Design review of a minibinder against a DUF4174 domain-containing protein

The target was a DUF4174 domain-containing protein from Catalinimonas.

Target sequence: MKIINIYLIIILISMSKPALSQGIQIPGPYHWKNRIILLFSSNHGDKYQQQLEVFNTESAGMKDRDLVVFYIKDNIVESPKGKTYNEKEAERLREQFQIVENAFSVILIGKDGTQKLKQDEVLSTDKLFAVIDAMPMRRREMRQDGNY

Starting binder: SIKDFIKSLNYDQLLRAIAAIYKEAQKQMKLLSPKDKEDREAAKKLKSLMKDLKKLYKEVKAIPKDSDLKPYKKKFDKLVQRYMEISEEAFPG

Every structure and every verdict on binding here came from a computed prediction, and none was measured.

Trial 1 was R16K+M84L+G93K. Binder Arg16 had rested on target Ser16, Met84 had grazed target Ile6, and the C-terminal Gly93 had hydrogen-bonded through its backbone to target Arg35 and Lys111. Given these edits, the variant was expected to fall short of the running best, the starting design, in binding the target. It had no reliable bound pose, so its contacts were unknown and no single edit could be blamed.

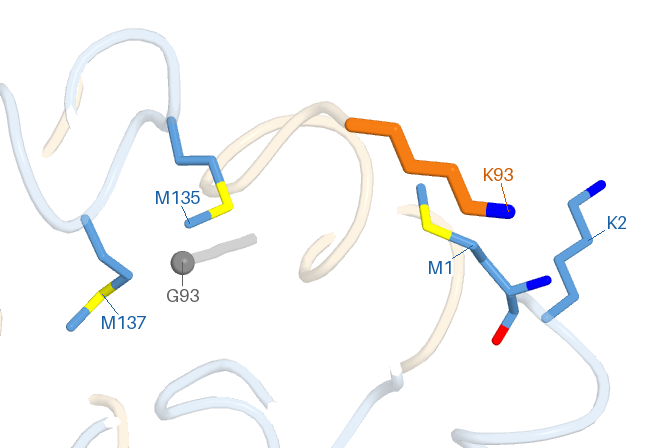
G93K overlaid on the earlier pose near target Met1, Lys2, Met135 and Met137, with the old residue gray, the new one orange and target residues blue. In every panel, a dashed line is a polar contact in that particular model; the discussion ignores those that don't recur across predictions.

Trial 2 was E24Q+L31M+Y83T+G93R. In the binder's second helix, Glu24 had touched target Leu12 and hydrogen-bonded to Trp32, while Leu31 had lain against target Trp32 and Met137. Binder Tyr83 had made no lasting contact, and Gly93 had held target Arg35 and Lys111. Our model suggested that these edits hindered recognition of the target. The binder could not be placed with confidence. A long, positive side chain at position 93 was common to both trials so far and may have been unwelcome beside those basic target residues.

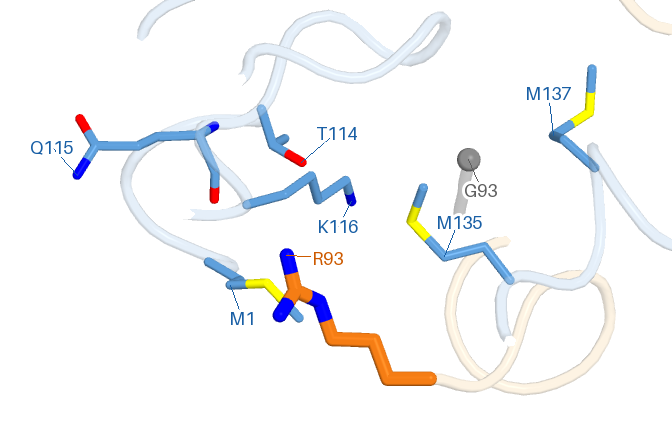
G93R overlaid on the earlier pose near target Thr114, Lys116, Met135 and Met137.

Trial 3, E24L+L31M+D39L+M84K, replaced the same two partners of target Trp32, along with binder Asp39, which had formed a salt bridge with target Arg140, and the lightly engaged Met84. With these edits, predicted affinity for the target fell. No dependable complex emerged. Leucine's side chain could supply neither the hydrogen bond at position 24 nor the charge at 39, which were plausible costs.

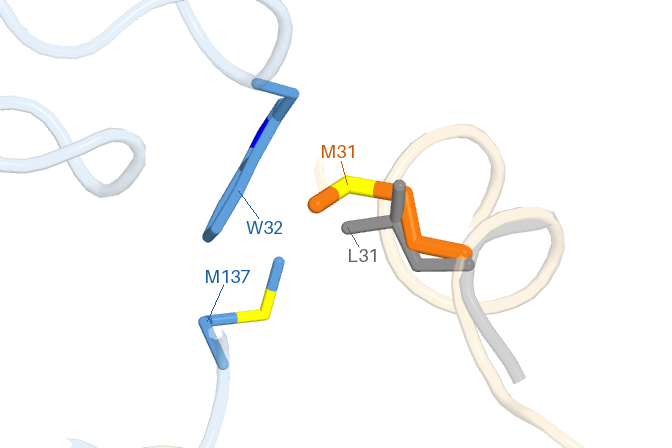
L31M overlaid on the earlier pose beside target Trp32 and Met137.

Trial 4 was D36N+G93L. Both binder residues lay in loops, where Asp36 had paired with target Arg143 and Gly93 had bonded to target Arg35 and Lys111. On this prediction, the pair would make binding weaker. The pose was uncertain. Asparagine removed the charge needed for the salt bridge, and leucine may have crowded the terminus, but the two effects could not be separated.

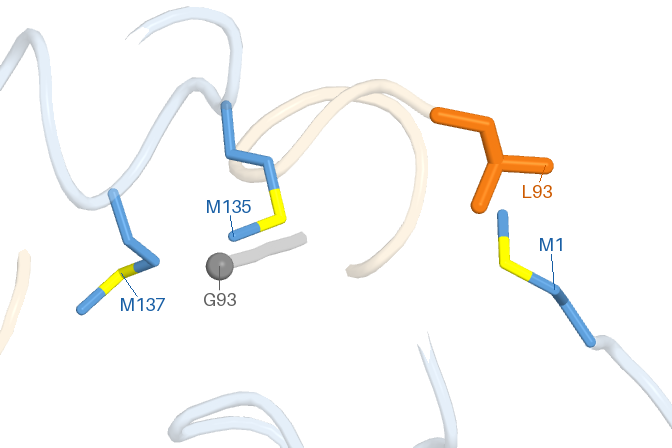
G93L overlaid on the earlier pose near target Met1, Met135 and Met137.

Trial 5 was I2Y+L31T. Binder Ile2, in the first helix, had touched target Ile6, and Leu31 had covered target Trp32 and Met137 while its backbone bonded to Gln144. The variant was expected to bind less well than the running best. It yielded no trustworthy contacts, though a short, polar threonine seemed a poor substitute for leucine on that hydrophobic patch.

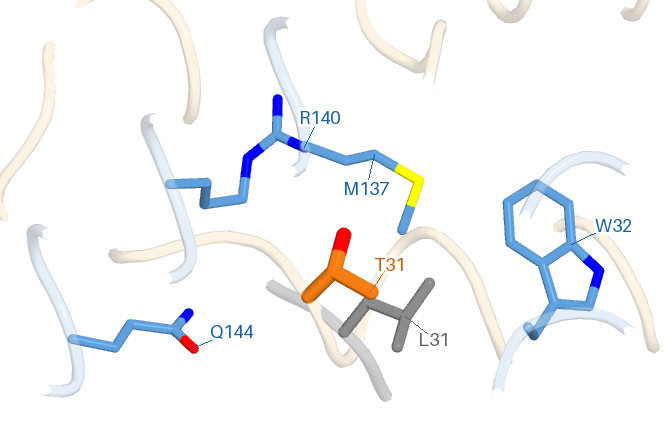
L31T with target Trp32, Met137, Arg140 and Gln144.

Trial 6 was F5Y+M84E+F91N+P92T. Binder Phe5 had leaned on target Ile10 and Ile13, Met84 had brushed target Ile6, and Phe91 had met target Trp32 and Met137. Binder Pro92 had sat against target Pro136, sharing a backbone hydrogen bond with Met137. Our model suggested that the edits impaired recognition, and it settled on no clear pose. All four made a nonpolar contact more polar, which probably weakened hydrophobic packing.

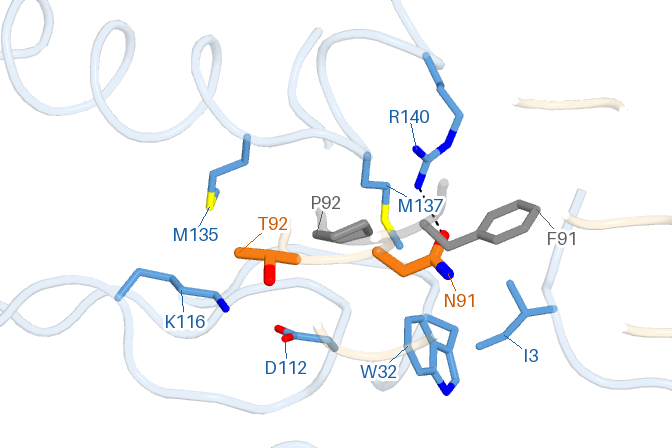
P92T and F91N with target Ile3, Trp32, Met135 and Met137.

Trial 7, again made on the starting design, was R16Q+P92L. Binder Arg16 had contacted target Ser16, and Pro92 had contacted target Pro136 and Met137. With these edits, predicted affinity rose sharply, and the variant became the running best. Leu92 kept both of proline's interactions and also reached target Ile4, whereas Gln16 only skimmed target Met15. Elsewhere, binder Glu24 gained a hydrogen bond to target His31, Glu38 a salt bridge to target Arg143, and Gly93 a backbone hydrogen bond to target Asp112. Leucine's longer reach and freer backbone offered a likely explanation, although removing the arginine may also have helped.

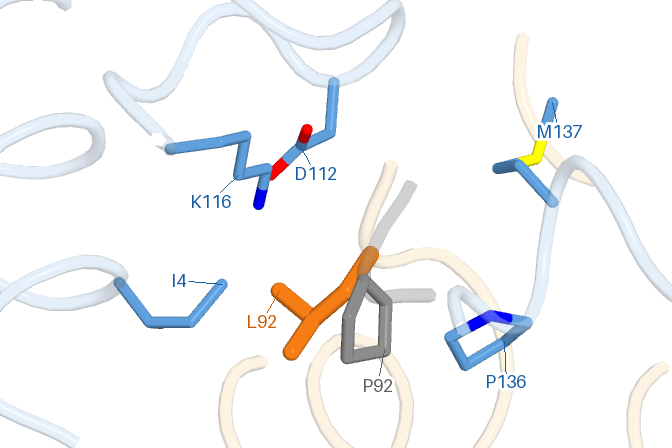
P92L with target Ile4, Asp112, Pro136 and Met137.

Trial 8 was E89V+F91D, at the end of the binder's fourth helix. Glu89 had made glancing contact with target Pro136, and Phe91 had pressed against target Trp32. Given these edits, binding was expected to fall far short of the running best. There was no credible pose to inspect. Trading an aromatic ring for a charge beside tryptophan seemed the likelier cause.

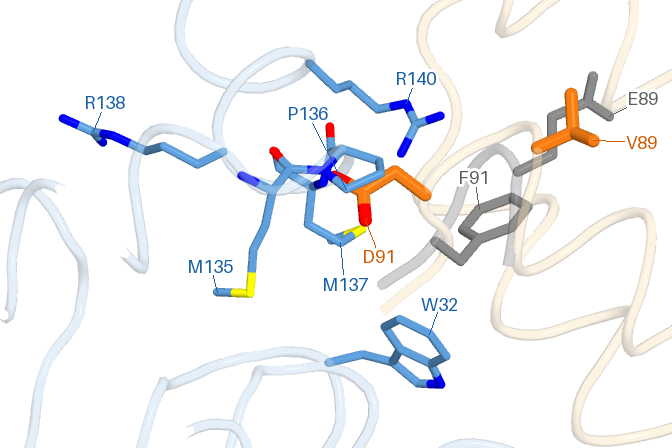
F91D and E89V overlaid on the earlier pose near target Trp32, Pro136, Met137 and Arg140.

Trial 9 was A20K+G93D. Binder Ala20 had touched target Met15, and the Gly93 backbone had bonded to target Arg35, Lys111 and Asp112. Our model suggested that the pair greatly hindered recognition. Lys20 now lay against target Ile11, while Asp93 formed a salt bridge with target Arg35, kept the bonds to Lys111 and Asp112, and touched Met135 and Met137. Some packing was gained elsewhere, but binder Leu31, Leu32 and Asp39 lost their respective links to target Gln144, Arg140 and Arg143. Those losses may have outweighed an attractive new salt bridge, though the contacts did not reveal which edit was responsible.

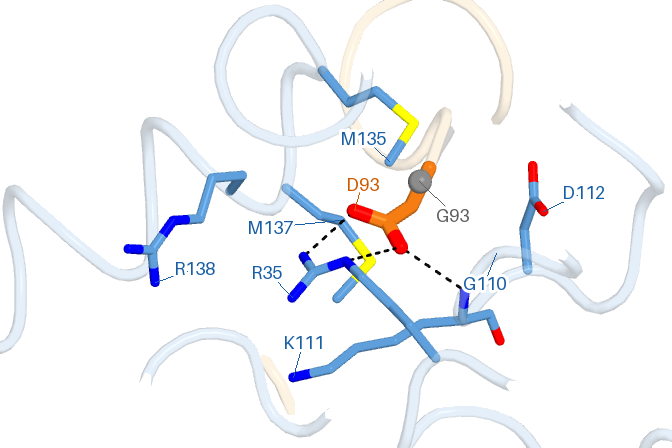
G93D with target Arg35, Lys111, Asp112, Met135 and Met137.

Trial 10 was I2L+Q28R+E38Q+L92K. In the running best, binder Ile2 had touched target Asn5 and Ile9, Gln28 had rested on target Trp32, Glu38 had paired with target Arg143, and Leu92 had spanned target Ile4 and Pro136. With these edits, modelled affinity dropped steeply, and the binder's placement became unreliable. Three edits made the binder more positive near a basic part of the target, and lysine put a charge at a hydrophobic contact. Either effect could have hurt.

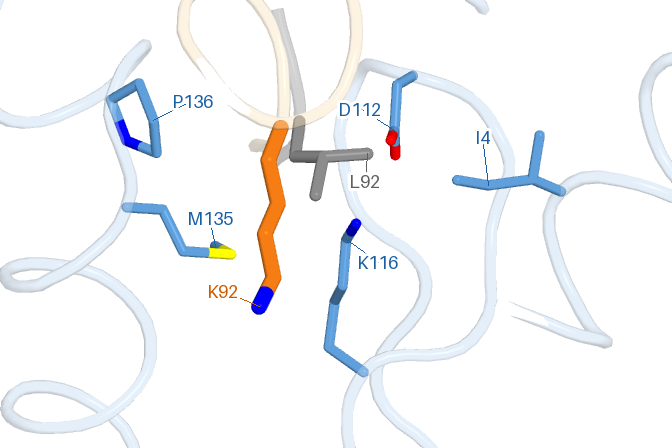
L92K with target Ile4, Asp112, Lys116 and Pro136.

Trial 11 was I21E+A90G. Binder Ile21 had packed against target Leu8, and the backbone of Ala90 had hydrogen-bonded to target Arg140. On this prediction, the edits would make binding much weaker. No convincing complex was found. Glutamate probably suited the nonpolar contact poorly, and glycine may have loosened the helix end that presented the backbone bond.

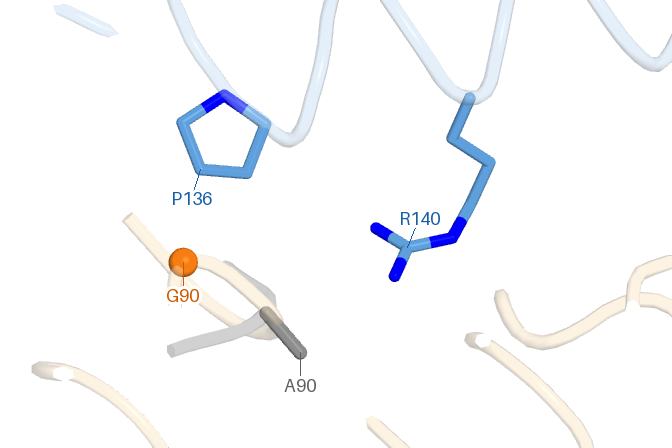
A90G overlaid on the earlier pose beside target Pro136 and Arg140.

Trial 12 was I21V+E24Y+L31A+E38I. Binder Ile21 had met target Leu8, Glu24 had hydrogen-bonded to target His31 and Trp32, Leu31 had covered target Trp32 and Met137, and Glu38 had bridged to target Arg143. The variant was expected to bind far less well than the running best. Its pose was unresolved, but shrinking two hydrophobic side chains while removing two interacting carboxylates plausibly weakened several contacts at once.

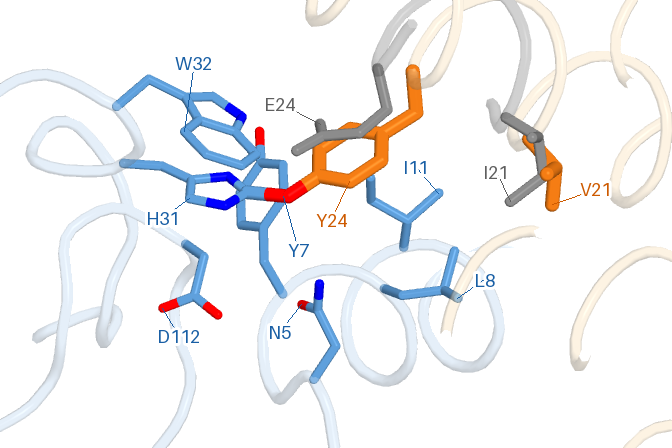
E24Y and I21V with target Tyr7, Leu8, His31 and Trp32.

Trial 13 was F5S+K27Y+F91L. Binder Phe5 had lain on target Leu12 and Ile13, while Lys27 and Phe91 had both touched target Trp32. Our model suggested much poorer recognition and gave no firm pose. Losing both phenylalanine rings may have thinned the packing at two separate patches, so the trial could not show whether leucine alone would serve at position 91.

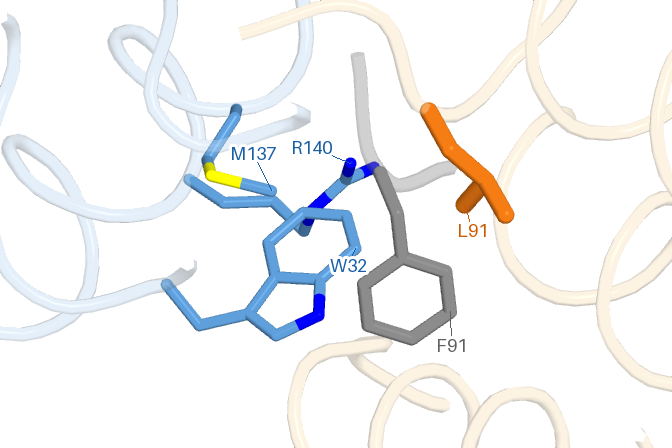
F91L with target Trp32, Met137 and Arg140.

Trial 14 was M84A+E85K+L92A. Binder Met84 had contacted target Ile4, Asn5 and Leu8, Glu85 had lacked a steady partner, and Leu92 had touched target Ile4 and Pro136. With these edits, predicted affinity rose, and all three passed into the running best. Neither Ala84 nor Lys85 consistently touched the target. Ala92 gave up target Ile4 but kept Pro136 and the backbone bond to Met137. Binder Phe5 also lost target Ile13, and Gly93 lost target Asp112. These contacts did not explain the gain, but they suggested that leucine's extra reach was dispensable here.

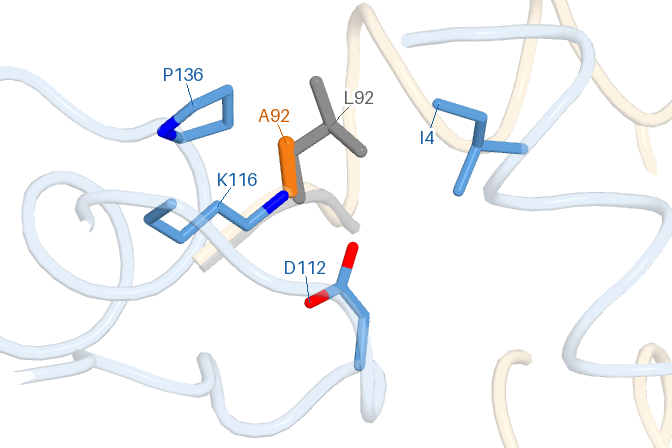
L92A with target Ile4, Asp112, Lys116 and Pro136.

Trial 15 was I2F+L31F+S87H+A92L. Binder Ile2 and Ser87 had no steady target contact in the running best, Leu31 had covered target Trp32 and Met137, and Ala92 had rested on target Pro136. On this prediction, the edits would make binding stronger, and they were kept. Phe2 reached target Ile4, Leu8 and Ile11. Phe31 retained leucine's partners and made a backbone bond to target Gln144. His87 touched target Ile3 and hydrogen-bonded to Tyr7 and Asp112, and Leu92 also gained target Ile3. Binder Leu9, Ala17 and Ile21 picked up packing along the target's N-terminal helix, while Glu24, Lys27 and Asp39 lost links to target His31, Trp32 and Gln144, respectively. Broader coverage of that helix probably helped, though no edit was isolated.

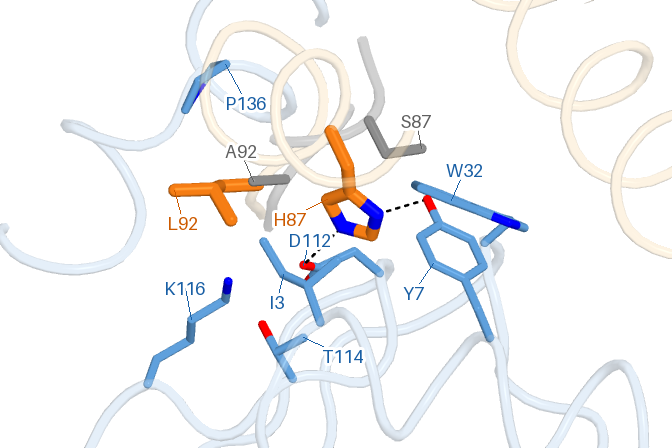
A92L and S87H with target Ile3, Tyr7, Asp112 and Pro136.

The trial 15 design was the best overall and was predicted to bind far better than the start. It carried I2F+R16Q+L31F+M84A+E85K+S87H+P92L.

Final binder: SFKDFIKSLNYDQLLQAIAAIYKEAQKQMKFLSPKDKEDREAAKKLKSLMKDLKKLYKEVKAIPKDSDLKPYKKKFDKLVQRYAKIHEEAFLG

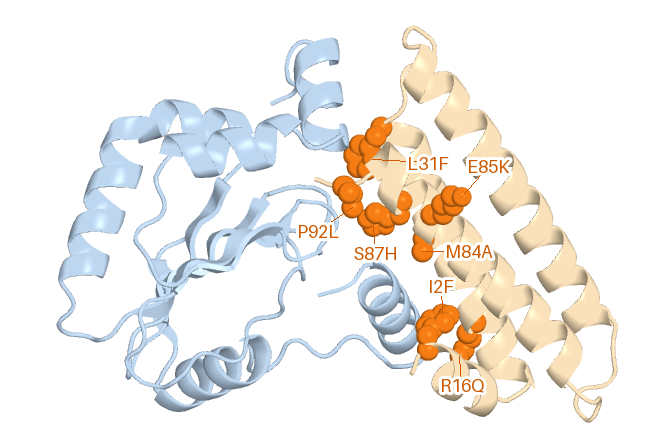
The final complex, with the target pale blue, the binder pale orange and the side chains that differ from the start as orange spheres.

Because edits always came in groups, the preference at any one position remained an inference. The predictions favored a hydrophobic face against the target's N-terminal helix, from Ile3 to Met15, supplied by binder residues including Phe2, Phe5, Leu9, Ala17 and Ile21, with His87 hydrogen-bonding to target Tyr7 and Asp112. Around target Trp32, they favored a hydrogen-bonding glutamate at binder position 24 and leucine or phenylalanine at 31. The best design also kept acidic side chains at 36 and 39, facing target Arg140 and Arg143. At the binder's tail, the predictions favored nonpolar leucine or alanine at 92 and glycine at 93, whose backbones bonded to target Met137, Arg35, Lys111 and Asp112.

The predictions went against variants that put charged or small polar residues at hydrophobic contacts, or that removed the acids facing the target's arginines. Every variant that replaced binder Glu24, Phe91 or Gly93 also fared worse, so all three appeared worth keeping, even though Phe91 was not among the final contacts.